# Reshaping a minibinder's interface with Rpo11

Target, DNA-directed RNA polymerase subunit Rpo11 from Natronomonas pharaonis: MDLRVIENLETELAIEIEGEDHTFMNVLKGALLELDGVTAATYDVNPEQSGGQTEPIVTIKTDGSIDPLDALEQGASRVRDKTDAFEEAFEAAA

Starting minibinder, 72 residues: MNFELPDDVLEFGIELYYGTDDKKELARKIRNVKKMSVEDKKKYTEKLKKGISRPKRRFLKVIYLIKYFIRN

Structure prediction before any mutation:
């Protein structure tokens, strides 16, 4: 996995996540849409129209209350926290 | 007789394991888990727990790369 910034604006980030697929991008998109200030989160697994780029691109738009790069980091952190909650609930039920 | 996880926790585990946001399929999978015996429920949930460690590491990698590669 590697990250390549395509576009980094005040309220919009387009970033390539090398080596990922629909399953990863779906979960990331869901986590991003849960964040306050994120107005759109979409992904394209095969973005050919941008000069032959084939790696997945996620696009994040915000309302200005959160920087899109911070939103990406917070979205990934939400997945981590929810996964920790699953592991803790499993241990508590066992 | 019970091995139970909260519905939202179970839903997320299934979502992360399969990489899907199809709410009808997630609801169906949750209903199926609730019909399982205690033994089968534990086995299925343990499969989810083991299988979500790899996607968790991939999201941890995103956090790491933002901090070290993009923000400096």
């Amino acid at each position: 996995m590697d990250l390549r910034v395509i576009e980094n604006l005040e309220t919009e980030l387009a970033i390539e996540i090398e080596g990922e697929d629909h399953t990863f991008m779906n979960v990331l998109k869901g986590a991003l849409l849960e964040l306050d200030g994120v107005t759109a989160a979409t992904y394209d697994v095969n973005p050919e129209q941008s000069g032959g780029q084939t790696e997945p691109i996620v696009t994040i738009k915000t309302d200005g209350s959160i920087d899109p790069l911070d939103a990406l980091e917070q979205g990934a952190s939400r997945v981590r926290d929810k996964t920790d909650a699953f592991e803790e609930a499993f241990e508590a039920a066992a | 007789m019970n091995f139970e996880l909260p519905d939202d926790v179970l839903e997320f585990g299934i979502e992360l394991y399969y990489g899907t946001d199809d709410k009808k399929e997630l609801a169906r999978k949750i209903r199926n888990v609730k019909k399982m015996s205690v033994e089968d429920k534990k086995k299925y949930t343990e499969k989810l727990k083991k299988g979500i460690s790899r996607p968790k590491r991939r999201f941890l990698k995103v956090i790491y790369l933002i901090k070290y590669f993009i923000r400096n």

The site is a long, mostly hydrophobic strip running from target L3 and L72, through F24, V27 and A76, to F86 and F90, with acidic residues along its edges. The binder lays its third helix along this strip, supported by its first helix and nearby loops.

All structures and binding outcomes here are computed predictions, not laboratory measurements. Each candidate is built from and compared with the parent sequence, meaning the best design so far.

## 1. I52V + F59I

Binder I52 rests against target T83 and F86, while binder F59 sits among F24, V27, L28, A76 and V79. The variant is predicted to bind about as well as the parent sequence, which stays. V52 keeps the same partners, and I59 trades target V27 and L28 for R80, suggesting that smaller hydrophobic residues can serve here.

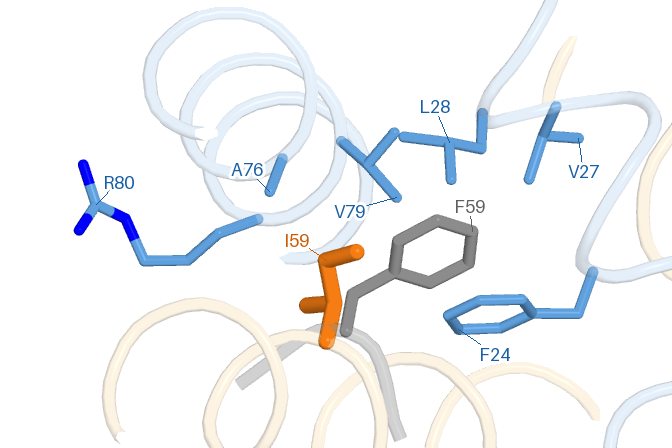
F59I beside target F24, V27, L28 and R80, with the old side chain gray, the new one orange and target residues blue. In every panel, a dashed line is a polar contact in that particular model; the text follows the consensus of the predictions, so the two can differ.

## 2. G19N + I66K

Binder G19, in a loop, makes a backbone hydrogen bond to target N26, and binder I66 touches L69, L72 and E73. Once these substitutions are made, the predicted interaction is severely undermined, and both are dropped. No reliable bound structure emerges. Losing glycine's backbone freedom or placing a charge among leucines could each be responsible.

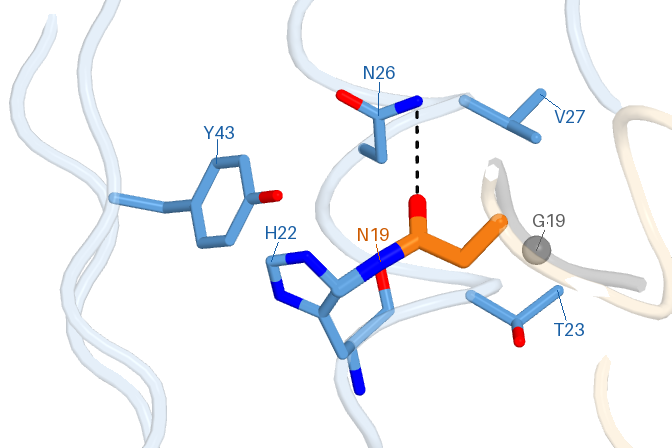
G19N with target H22, T23, N26 and V27.

## 3. L16T + F59Y + I66W

Binder L16 touches target V27 and T83, F59 occupies the central patch, and I66 lies against target L69, L72 and E73. This variant's modelled interface binds far worse, so the parent sequence stays.

T16 loses target T83, Y59 adds hydrogen bonds to the backbone of target F24 and L28, and W66 meets target L3, I15 and L72. Burying a hydroxyl or accommodating tryptophan may cost more than the new contacts repay.

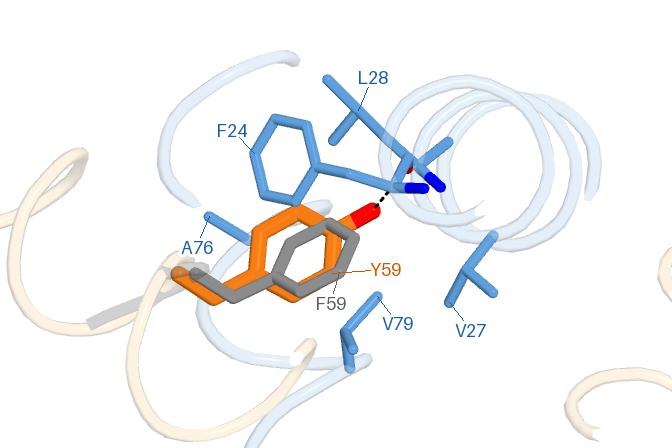
F59Y among target F24, V27, L28, A76 and V79.

## 4. E15M + V62F

Binder E15 only grazes target V27, while V62, on the third helix, meets target M1, L72 and A76. The prediction against the target is a gain in affinity, and this candidate becomes the parent sequence.

M15 remains peripheral, but F62 keeps valine's partners and also reaches target L3, I17, F24 and L28. Filling this hydrophobic pocket is a plausible explanation, although neither substitution is tested alone.

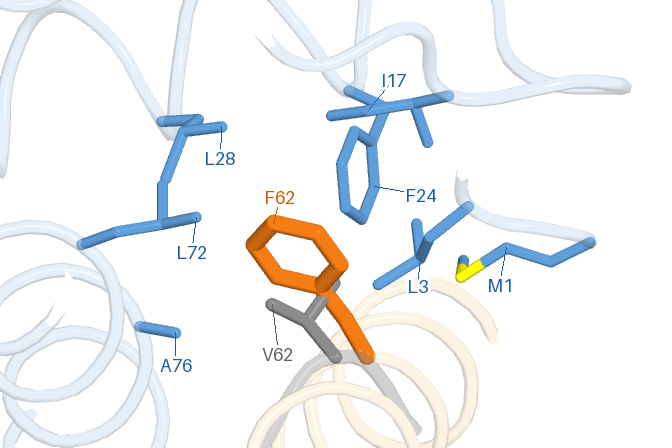
V62F with target M1, L3, I17, F24, L28, L72 and A76.

## 5. T45L + K49L + F59I

Binder T45 and K49 both lean on target F86 and F90, and binder F59 covers the central patch. Relative to the parent sequence, this candidate is predicted to bind worse and is set aside.

L45 loses target F86, L49 adds target E87, and I59 again gives up V27 and L28. Thinner hydrophobic coverage may contribute, but the effects cannot be separated.

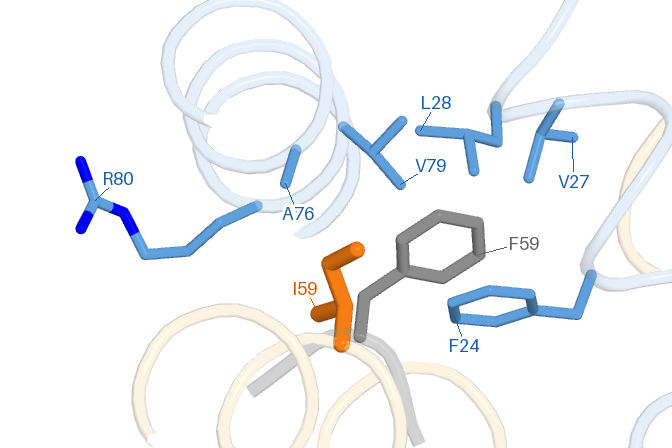
F59I near target F24, V27, L28 and V79.

## 6. F59I + F69K

Binder F59 touches the patch around target F24, whereas binder F69 has no lasting target contact. The short version: worse predicted binding, and neither is kept.

K69 forms a salt bridge with target D2 and a hydrogen bond to the L3 backbone, while I59 shifts as before. Exposed polar contacts compete with water and may add little.

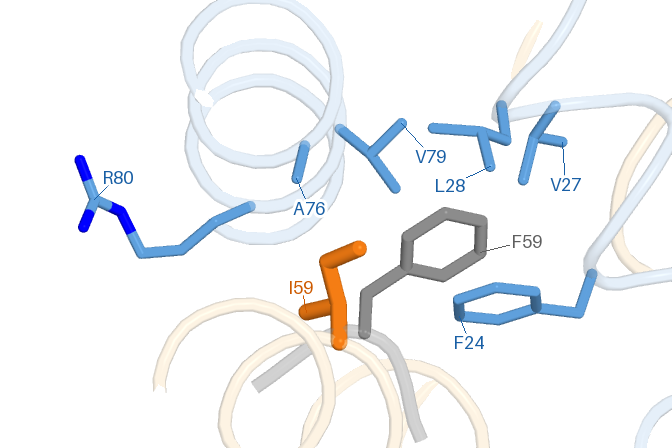
F59I alongside target F24, A76, V79 and R80.

## 7. M1S + L16A

Binder M1 makes no stable target contact, and L16, on the first helix, touches target V27 and T83. The variant behaves as a slightly improved binder in the prediction, and both substitutions carry forward.

S1 stays free, A16 merely brushes target T23 and V27, and binder R58 loses its salt bridge to target D21. These contacts do not explain the small gain.

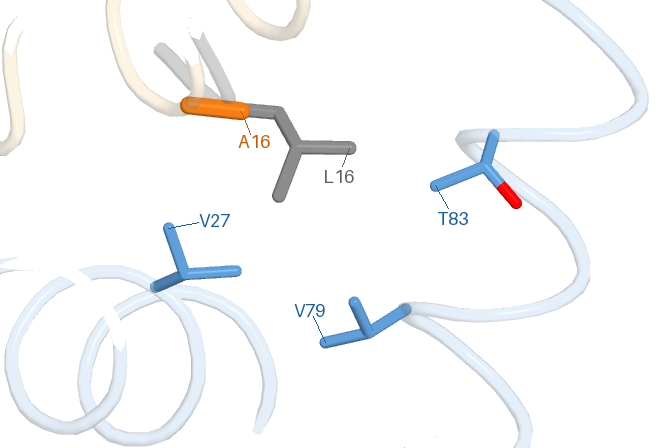
L16A with target V27, V79 and T83.

## 8. K49L + P55M + I63L

On the binder's third helix, K49 touches target F86 and F90, P55 has no consistent partner, and I63 meets target A76 and R80. With these substitutions, the computed interaction is strengthened, giving a new parent sequence.

L49 adds target E87, M55 reaches target T23 and F24, and L63 adds target S77. Replacing proline may both steady the helix and cover more of the target, though the credit belongs to the trio.

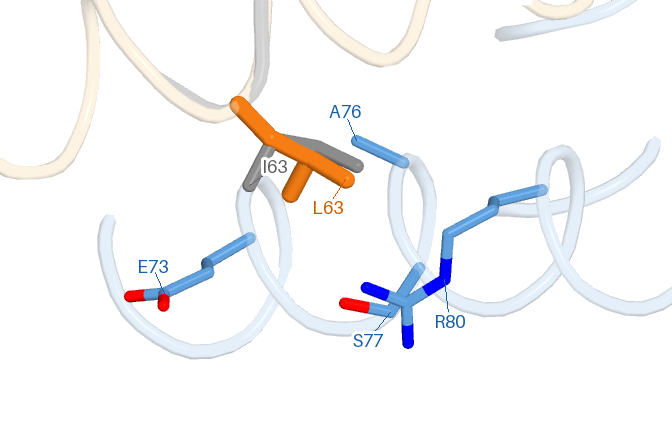
I63L beside target E73, A76, S77 and R80.

## 9. V9W + K42M + M55Q

Binder V9 contacts target F86, K42 skims target F90, and M55 covers target T23 and F24. For this variant, the interface is predicted to bind worse, so the parent sequence stands.

W9 meets target K82 and A85 instead, M42 finds no regular partner, and Q55 hydrogen-bonds to the target's T23 backbone. Lost packing against both F86 and F24 is a likely cost.

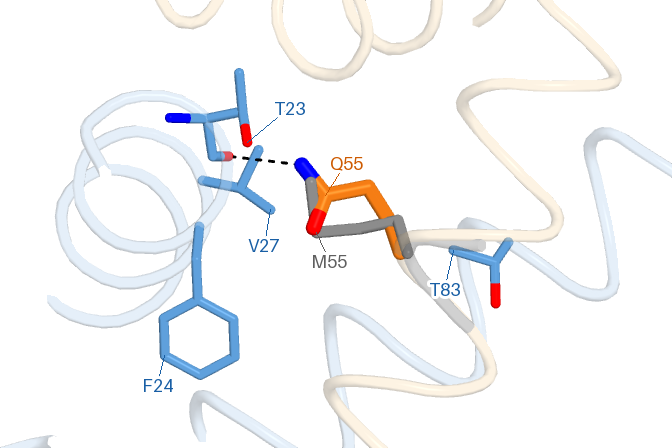
M55Q near target T23, F24, V27 and T83.

## 10. F3Y + I52V + F59I

Binder F3 lies against target F90, A93 and A94, I52 against target T83 and F86, and F59 in the central patch. The computed result is essentially no change in affinity, and nothing carries forward.

Y3 keeps target F90 and A94 and makes a backbone hydrogen bond with A93. V52 and I59 behave as in candidate 1, apparently preserving enough packing.

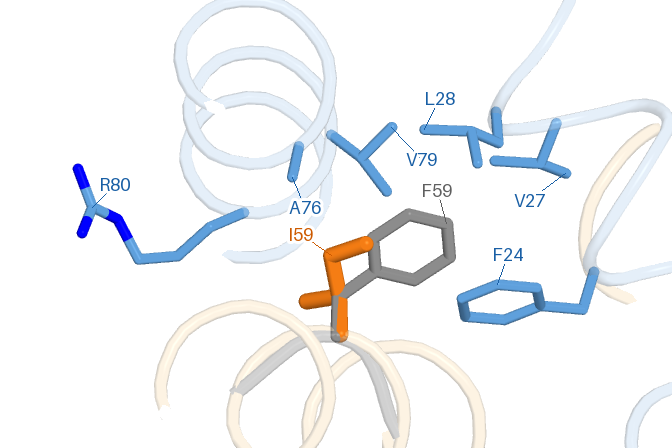
F59I among target F24, V27, L28 and A76.

## 11. F3I + F59V

Binder F3 covers target F90, A93 and A94, while F59 spans the helices bearing target F24 and A76. This candidate is expected to bind about the same as the parent sequence, which is retained.

I3 touches only target A93, and V59 only target A76, V79 and R80. Neither ring seems essential in this background.

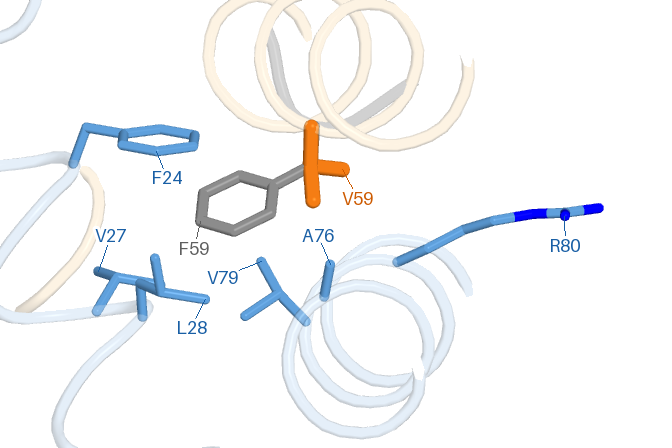
F59V with target F24, A76, V79 and R80.

## 12. I52M + F59W

Binder I52 meets target T83 and F86, and binder F59 fills the central patch. In short, binding is predicted to worsen, and the pair is discarded.

Both new residues keep the old partners, but binder I70 loses target L3 and V5. Bulky tryptophan may displace the helix, although the flexible methionine could also contribute.

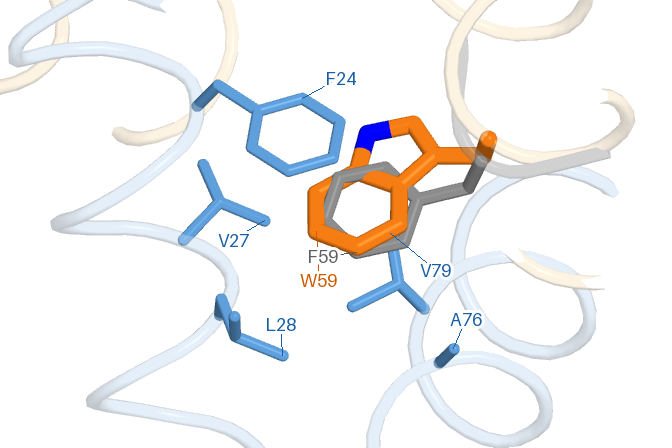
F59W among target F24, V27, L28, A76 and V79.

## 13. L5M + F12Q

Binder L5 touches target F86, and binder F12 touches V27, K82 and T83. The variant is modelled as roughly equivalent to the parent sequence, which stays.

M5 adds target A89, while Q12 retains only K82. Either these flanking positions are tolerant or the changes offset each other.

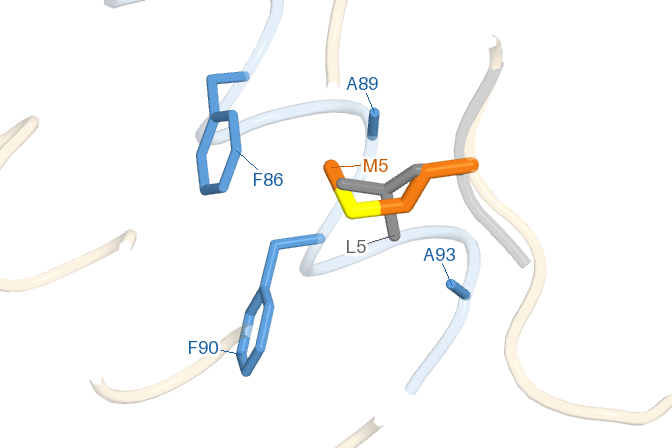
L5M beside target F86, A89, F90 and A93.

## 14. N32E + T45L + F59I

Binder N32, on the second helix, has no persistent target contact. T45 meets target F86 and F90, and F59 the central patch. After substitution, the predicted interaction is about preserved, and the parent sequence remains.

E32 stays unengaged, L45 loses target F86, and I59 makes its usual exchange. Candidate 5 fares worse with T45L + F59I, so their effect may depend on the surrounding sequence.

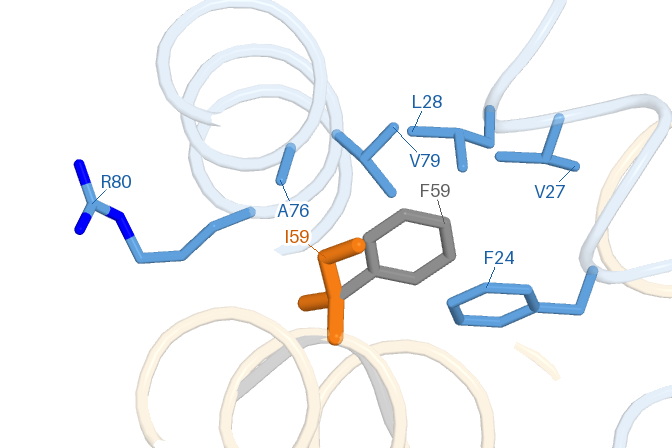
F59I near target V27, L28, V79 and R80.

## 15. Y18Q + D21Q

Binder Y18 lightly brushes target T23, and binder D21 forms a salt bridge with target K29. This variant's modelled interface binds much the same, and it is not adopted.

Q18 remains marginal, while Q21 rests against target N26 and hydrogen-bonds to its backbone. One polar contact can apparently replace another at this edge.

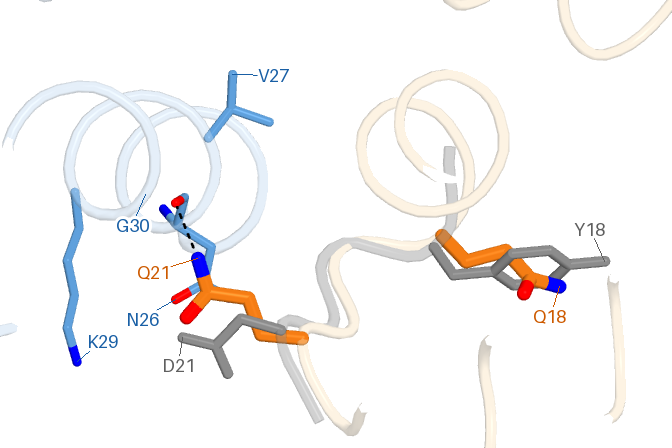
Y18Q + D21Q with target N26, V27, K29 and G30.

## 16. L49Y + F62L

Binder L49 contacts target F86, E87 and F90, and F62 fills the pocket that includes target I17. The prediction is no clear change in affinity, leaving the parent sequence in place.

Y49 adds a hydrogen bond to target E91, while L62 keeps only target L3, F24 and A76. Leucine may suffice in the pocket, or tyrosine may compensate for it.

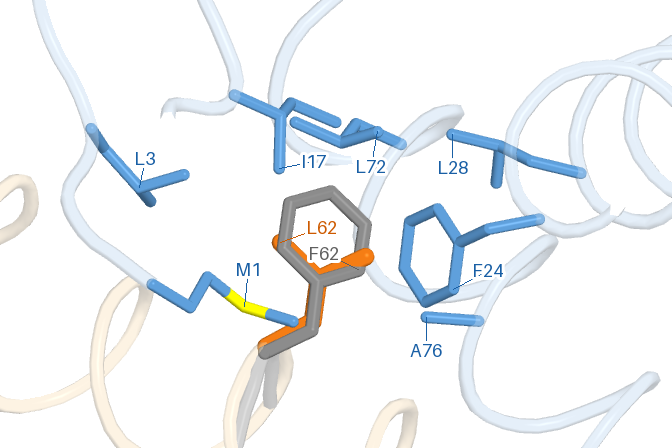
F62L among target L3, I17, F24, L28 and A76.

## 17. F59I + K61I + K67R

Binder F59 occupies the central patch, K61 touches target M1, and K67 touches target E73. Relative to the parent sequence, predicted binding is about the same, so none is kept.

I59 shifts as usual and I61 retains target M1. R67 forms a salt bridge with target E73 but approaches the positive R80, so attraction and repulsion may cancel.

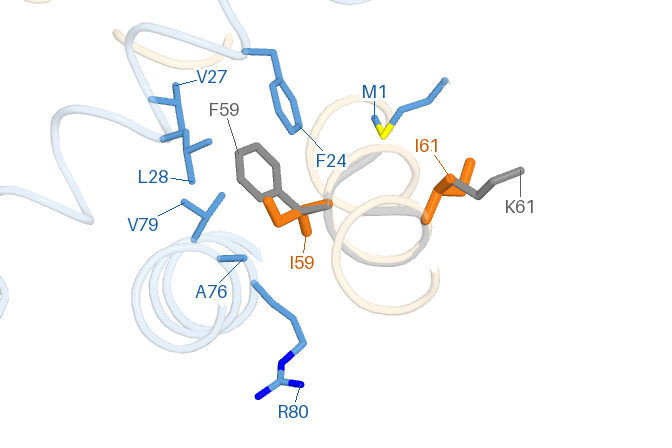
F59I + K61I with target M1, F24, A76 and R80.

## 18. L49W + L65T + I66K

Binder L49 meets target F86, E87 and F90, L65 meets target M1 and L3, and I66 meets target L72 and E73. The short version: binding is expected to be worse, and the parent sequence stays.

W49 keeps its partners, T65 loses target M1, and K66 adds contact with target L69, including a hydrogen bond to its backbone. As in candidate 2, lysine may be costly among leucines, though I66K is never isolated.

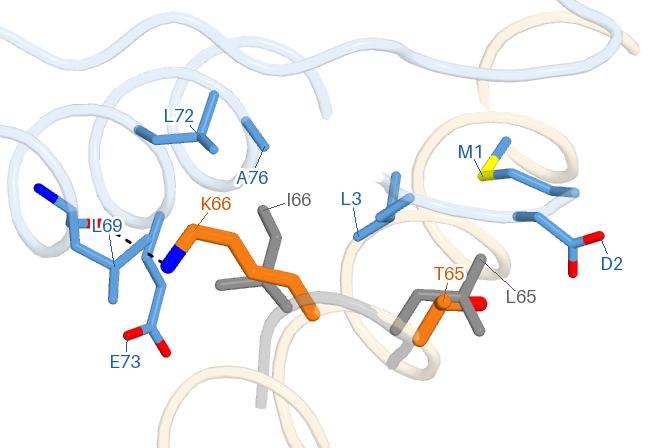
L65T + I66K near target M1, L3, L69, L72 and E73.

## 19. F3R + I52F

Binder F3 covers target F90, A93 and A94, and I52 sits against target T83 and F86. The variant is predicted to be a severely compromised binder and is rejected.

R3 retains only target A93. F52 keeps its partners, but binder T45 loses target F86. Since I3 sheds the same contacts in candidate 11 without an overall penalty, arginine's charge or crowding at position 52 is a likelier cause.

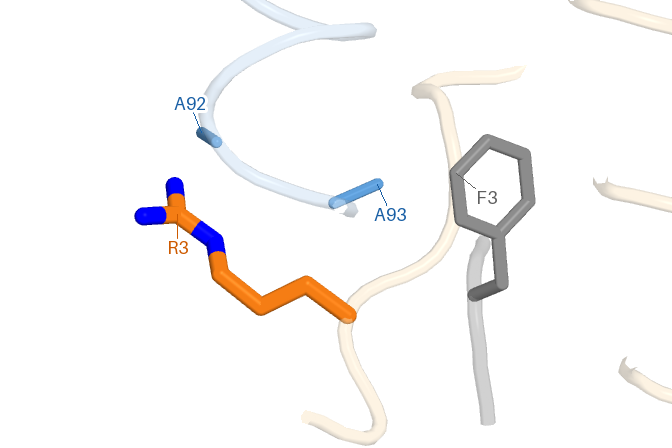
F3R beside target A92 and A93, with the old binder superimposed on the new pose.

## What this target wants from a binder

The best design overall is candidate 8: SNFELPDDVLEFGIMAYYGTDDKKELARKIRNVKKMSVEDKKKYTEKLLKGISRMKRRFLKFLYLIKYFIRN

It carries M1S + E15M + L16A + K49L + P55M + V62F + I63L and is predicted to bind far better than the start, with a confidently modelled interface.

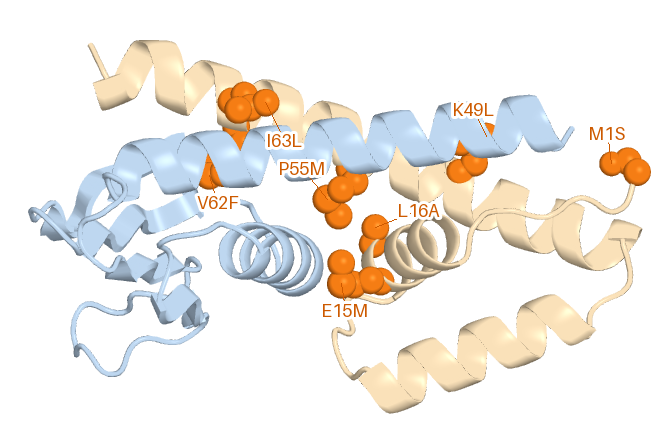
The final complex, with the target pale blue, the binder pale orange and side chains that differ from the start as orange spheres.

The predictions favor a continuous hydrophobic face on the binder's third helix. L48, L49 and I52 cover the region around target F86, while M55, F59 and F62 surround target F24. L63, L65, I66 and I70 extend the face past target A76 toward L3 and L69. At the edges, binder K56, R58 and R71 supply positive partners for the target's acidic residues.

Binder position 62 suits phenylalanine, with leucine tolerated alongside Y49, and position 55 suits methionine. Position 59 accepts phenylalanine and, in some backgrounds, isoleucine or valine, while position 52 accepts isoleucine or valine. Outside this helix, the predictions favor an uncharged, largely hydrophobic residue at position 3 and keeping G19, and they allow a small residue at 16.

The cautions are inferred from combined substitutions. The predictions favor avoiding charge at binder positions 3 and 66, polar residues at 55 and 65, tyrosine at 59, and extra bulk at 9, 52, 59 and 66. Well-fitted hydrophobic packing appears more dependable on this target than added hydrogen bonds.